Q: The target is an Fe-S metabolism associated domain-containing protein.

Target sequence: MTAPAAPLPEKLQNIVGMFKTVPKAMRLQALLEYSRKLPPLPEKYAEHPEFLKPVPECTSPFFLVTEQDDAGRVNLHFKVPEDAPTVRGYAGILHEALSGETPETILNVPDNFYMDMGLTELITPMRLRGMGAILMRLKRDVAGAEG

Starting minibinder: DDDDDDDDDDFDRRYYAFLKSLLSRYAYLIKIVLSEADDEETEEFLDELEDLFMEFLGAAKEKFKKNPDAAIEAAKAFFRILLRMVKEFLERRR

Structure prediction before any mutation:
Amino acid sequence: MTAPAAPLPEKLQNIVGMFKTVPKAMRLQALLEYSRKLPPLPEKYAEHPEFLKPVPECTSPFFLVTEQDDAGRVNLHFKVPEDAPTVRGYAGILHEALSGETPETILNVPDNFYMDMGLTELITPMRLRGMGAILMRLKRDVAGAEG
Amino acid sequence: DDDDDDDDDDFDRRYYAFLKSLLSRYAYLIKIVLSEADDEETEEFLDELEDLFMEFLGAAKEKFKKNPDAAIEAAKAFFRILLRMVKEFLERRR
């Protein structure tokens, strides 16, 4: 929340910089590459759907689970339909940049960092709101885990 | 030897190497496309690639000055996508 923007975590900063640097015509394809890289849910969550909590601002059934490991790092698990590739690509970016990071690192990501990726002309306002809601949900899970 | 280490000039050396790498990789892809044919479809495809490369080159030069790691990541992404476009173009012609 501080006035000087905290720098993004290094991996996220490099990803945002990459999106802003490639030609605009290639940015959707770059996002789809992240969609393809998103790992599937671990079987423990695939077999226990009661642990999946939807993000209601997403029109697609988007689910997020966070867990902390013994070192205090946060692991991210997403379930995103194949027919929602832009939202799935965003989940892939969050997974690559933030999974395995500390709660403090995740909480310090600016709430609107995705607005600087040069994608606003390429995706709908509804999907932009979904991206914001996903980040807010991630931070809520990390800050005050309900169990 | 008694040369300066050129610590501040190391950036200029890395920057020039980066630009040479971009130009070399682009030229290699263009040679691959040109080896297929010299028809109108090939010329139109090459024009599209050139437009993309010129746009990228301008942005990558500026990004490297501010954040070399981000510029390198962008180059990887750019050429990965460009190679995919070349592959798809060549596949259609088989």

A: All structures and binding effects here are model predictions, so experiments might show something different.

Q: What does L52I+F78Y do to the starting binder?

A: It brings a large predicted loss. The binder's Leu52 and Phe78 both rest against the target's Pro23 and Met26, and the variant has no reliable placement. A branch near the backbone or an added hydroxyl may fit this nonpolar patch poorly.

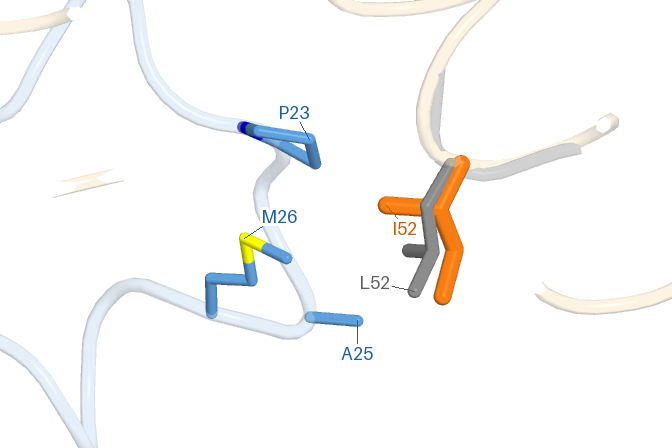
L52I overlaid on the earlier pose near Pro23 and Met26, with the old side chain gray, the new one orange and target residues blue. Here and below, any dashes link polar atoms that lie close in one sampled model; the text follows the consensus of the predictions, so the two can differ.

Q: And E55Y+R84F?

A: Again the predicted loss is large. The binder's Glu55 touches the target's Pro23 and hydrogen-bonds to its Lys24 backbone, while binder Arg84 sits near the like-charged target Arg36. Losing that hydrogen bond could outweigh any relief from repulsion, but the new pose is too uncertain to tell.

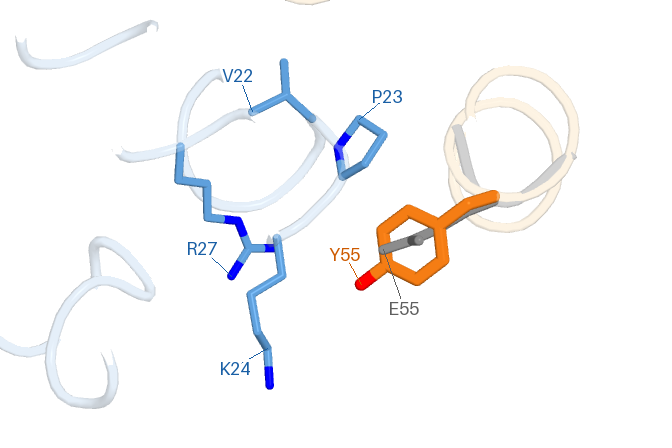
E55Y overlaid on the earlier pose, near target Pro23 and Lys24.

Q: How does E55P+K63H+I81F fare?

A: A large loss is predicted, with no dependable pose. Besides replacing Glu55, this alters binder Lys63, against target Gly17, and binder Ile81, nestled among target Met26, Gln29 and Ala30. Proline may disrupt the binder's second helix, and phenylalanine may crowd Ile81's site.

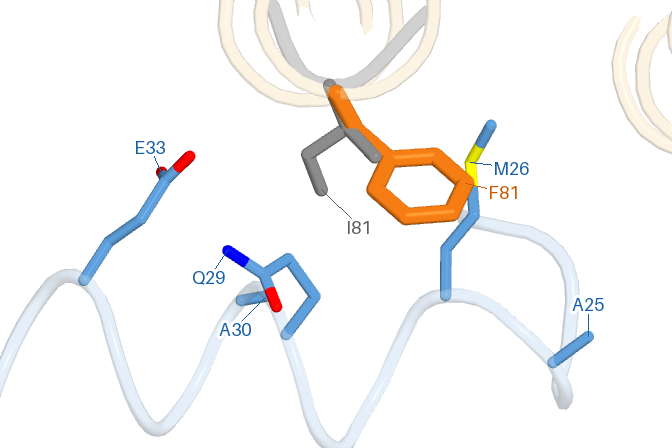
I81F overlaid on the earlier pose, near target Met26, Gln29 and Ala30.

Q: What about A70L+A77M?

A: This is a large predicted gain and becomes the running best. On the binder's third helix, Ala70 only grazes target Asn14, whereas leucine meets Asn14, Gly17 and Met18. Methionine at 77 keeps alanine's contact with target Met18 and also reaches Val22, Ala30 and Glu33. The longer side chains probably fill empty space, though their shares can't be separated. Binder Arg80 still touches target Glu33 but loses its salt bridge.

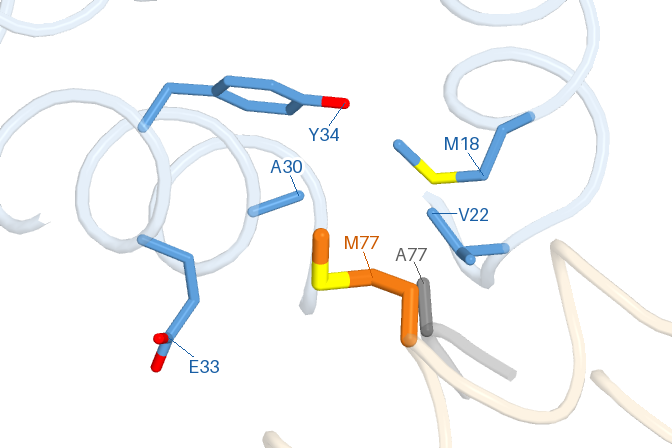
A77M among target Met18, Val22, Ala30 and Glu33.

Q: Building on that, what does A74V+R80Y give?

A: It gives a large predicted loss. Binder Ala74 lies against target Thr21, perhaps too closely to allow valine, and tyrosine removes Arg80's positive charge beside target Glu33. The variant's placement is uncertain, and either could be responsible.

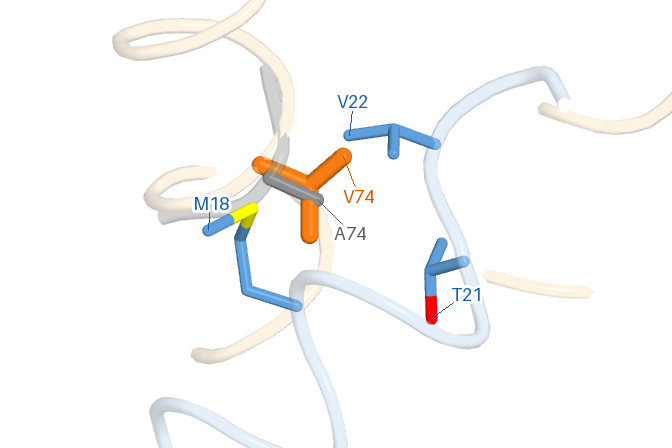
A74V beside target Met18, Thr21 and Val22.

Q: And A74W+R84H+M85R?

A: The prediction is a large loss, without a trustworthy pose. Tryptophan is far bulkier than Ala74. In the running best, binder Arg84 forms a salt bridge with target Glu33, which histidine is unlikely to keep. Replacing binder Met85 also puts a charge near the target's nonpolar Met26.

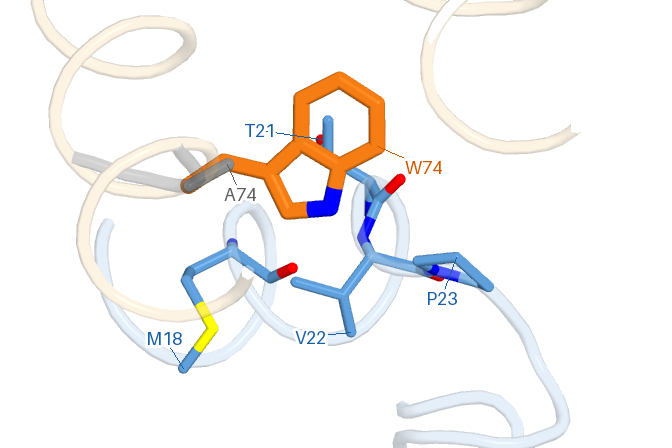
A74W overlaid on the earlier pose, near target Met18 and Thr21.

Q: What happens with L52I+R80Y?

A: Another large predicted loss follows. Binder Ile52 keeps leucine's contact with target Met26 and adds Pro23, while Tyr80 stays against target Glu33 and hydrogen-bonds to it. These contacts don't explain the result.

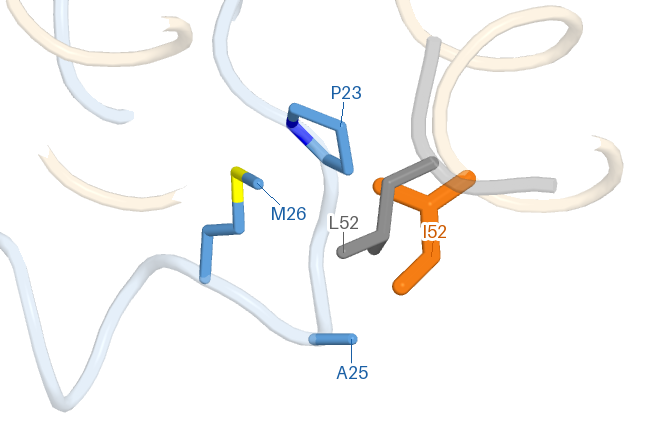
L52I beside target Pro23 and Met26.

Q: How about L52F+F56I+E73A?

A: That is a predicted loss. Binder positions 52 and 56 still touch target Met26 and Pro23, respectively. Binder Ala73 meets target Met18, which glutamate only brushed, and Ala74 picks up target Val22. However, binder Phe78 loses Pro23, suggesting a poorer fit around that proline.

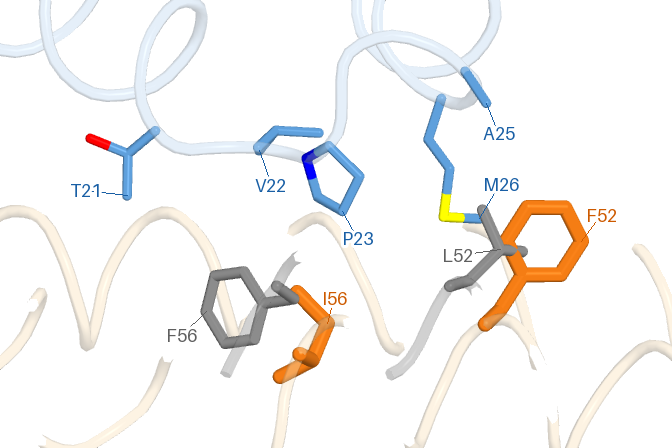
L52F+F56I around target Pro23 and Met26.

Q: What comes of A60V+I81T?

A: The predicted loss is large. Binder Val60 meets target Thr21 more fully than alanine does, and other contacts appear nearby. But Thr81 keeps only Met26 and Gln29, letting go of target Ala30, and binder Met77 loses Glu33. A smaller, more polar residue at 81 may cover this largely nonpolar site less well.

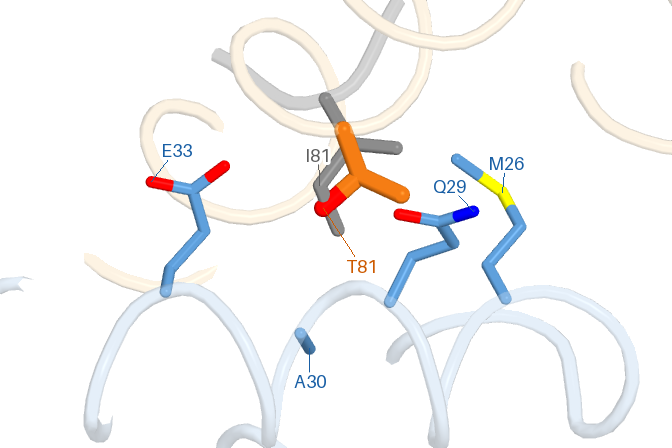
I81T near target Met26, Gln29 and Ala30.

Q: And A60L+E73L?

A: A predicted gain makes this the running best. Binder Leu60, like alanine, hardly reaches target Thr21. Leu73, however, lies against target Asn14, Ile15 and Met18, where glutamate merely skimmed Met18. That nonpolar coverage is the likelier cause, though it isn't isolated. Binder Asn67 also gains a hydrogen bond to Asn14. In exchange, binder Leu70 loses Asn14, Leu82 loses Met26, and Asp69 approaches the like-charged target Glu10.

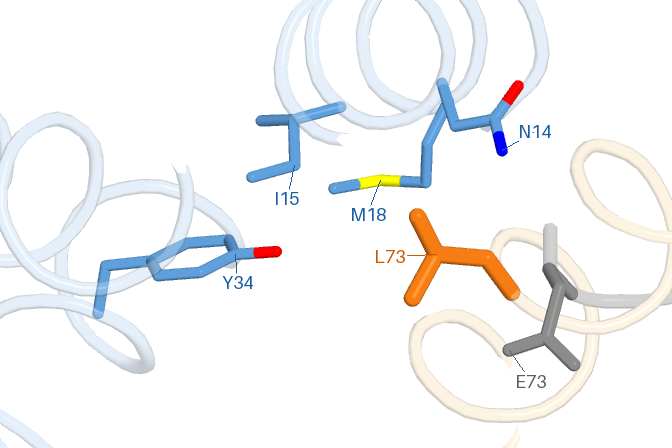
E73L beside target Asn14, Ile15 and Met18.

Q: From there, what does A74M+R84Y do?

A: It leads to a large predicted loss and an unresolved pose. Binder Ala74 now touches target Met18 and Thr21, where even flexible methionine may not fit. Tyrosine also cannot make Arg84's salt bridge with target Glu33.

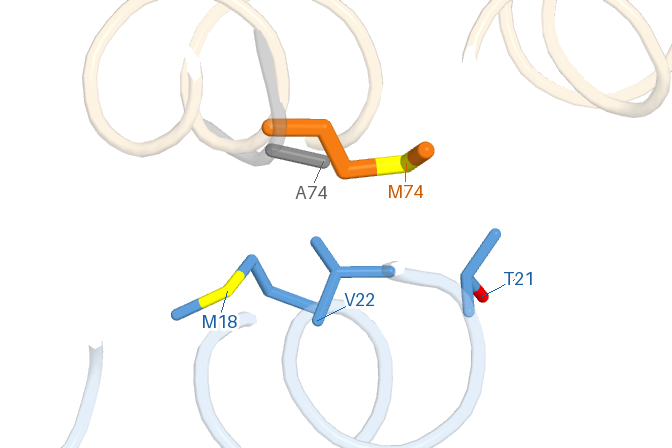
A74M near target Met18 and Thr21.

Q: What about A74Q+M85L?

A: Here too a large loss is predicted, with no reliable pose. Binder Met85 has little contact with target Met26, and leucine is a mild replacement, so suspicion falls on the longer, polar glutamine at 74.

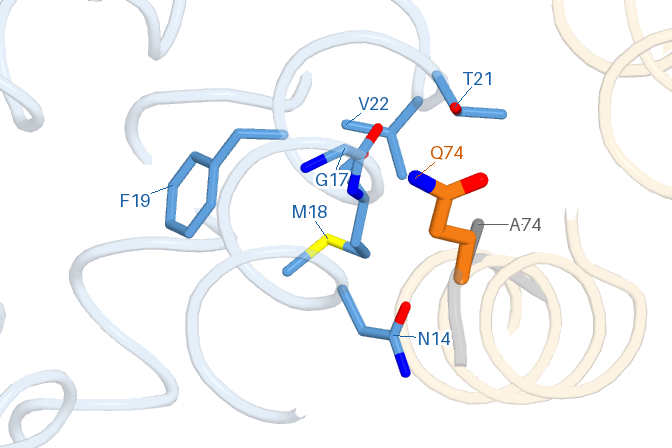
A74Q overlaid on the earlier pose, near target Met18 and Thr21.

Q: And L52K+A74E?

A: The result is a large predicted loss. Binder Leu52 covers target Pro23 and Met26, and Ala74 fits against Met18 and Thr21. Burying charges at such sites is usually costly, though the variant's placement is too doubtful to confirm that.

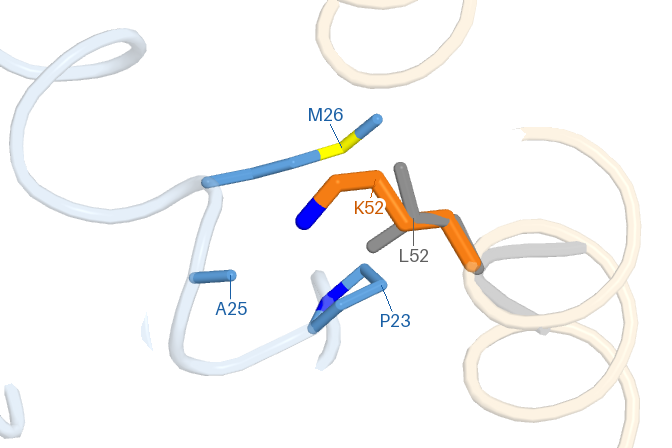
L52K overlaid on the earlier pose, near target Pro23 and Met26.

Q: How does A27R+K63Q+L70A fare?

A: It yields a predicted gain and becomes the running best. Binder position 27 has no lasting target contact before or after. Lys63 simply touches target Thr21, whereas Gln63 lies against Gly17 and Thr21, hydrogen-bonding to the former's backbone and to the latter. Back as alanine, binder position 70 keeps Gly17 and regains Asn14. Binder Ala59 gains Thr21, and Arg84 stops pressing against target Arg36. Glutamine's hydrogen bonds plausibly help, but the replacements arrive together.

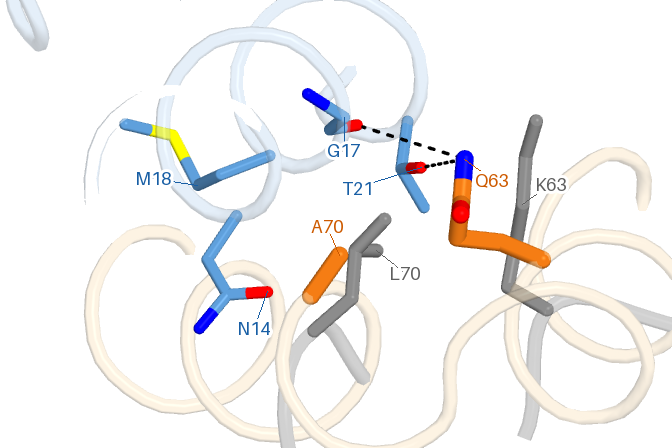
L70A+K63Q beside target Asn14, Gly17 and Thr21.

Q: What does A59S+A74I give?

A: A large loss is predicted. Binder Ser59 largely gives up alanine's contact with target Thr21, while Ile74 still touches Met18 and Thr21. Binder Phe56 loses Thr21, and Gln63 loses its Thr21 hydrogen bond and its packing against Gly17. Isoleucine's bulk may wedge the surfaces apart, though serine could contribute.

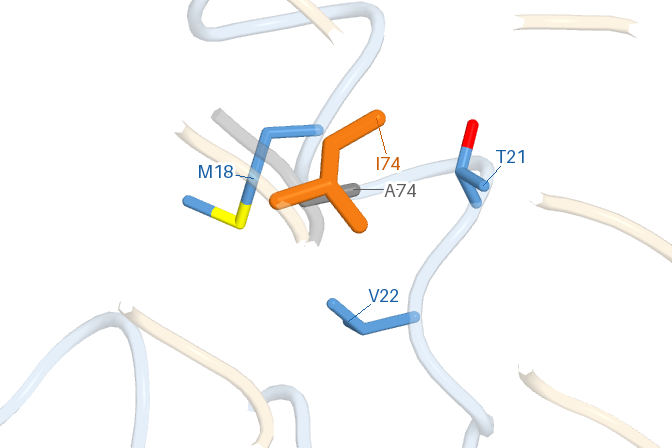
A74I beside target Met18 and Thr21.

Q: Which design is best overall?

A: The one carrying A27R+A60L+K63Q+E73L+A77M, a large predicted gain over the start, with a confidently modelled interface.

Final sequence: DDDDDDDDDDFDRRYYAFLKSLLSRYRYLIKIVLSEADDEETEEFLDELEDLFMEFLGALKEQFKKNPDAAILAAKMFFRILLRMVKEFLERRR

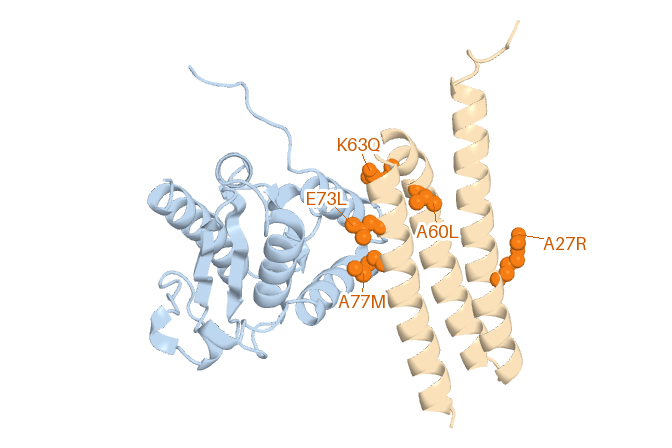
The final complex, with the target pale blue, the binder pale orange and side chains that differ from the start as orange spheres.

Q: What does this target want from a binder?

A: The predictions favor nonpolar coverage from the binder's second and third helices: Leu73 and Met77 around target Met18, Leu52, Phe56 and Phe78 around Pro23, and Ile81 against Met26 and Ala30. Alanine suits binder positions 59 and 74 beside target Thr21, and suffices at 70. Polar partners complete the predicted interface: binder Glu55 for the Lys24 backbone, Gln63 for Gly17 and Thr21, Asn67 for Asn14, and Arg80 and Arg84 near Glu33.

Above all, the predictions argue against enlarging Ala74: every such trial gives a large loss, though always alongside other replacements. With the same caveat, they disfavor charge or altered shape at 52, a bulkier or polar residue at 81, and replacing Glu55, Arg80 or Arg84 with ring-bearing residues.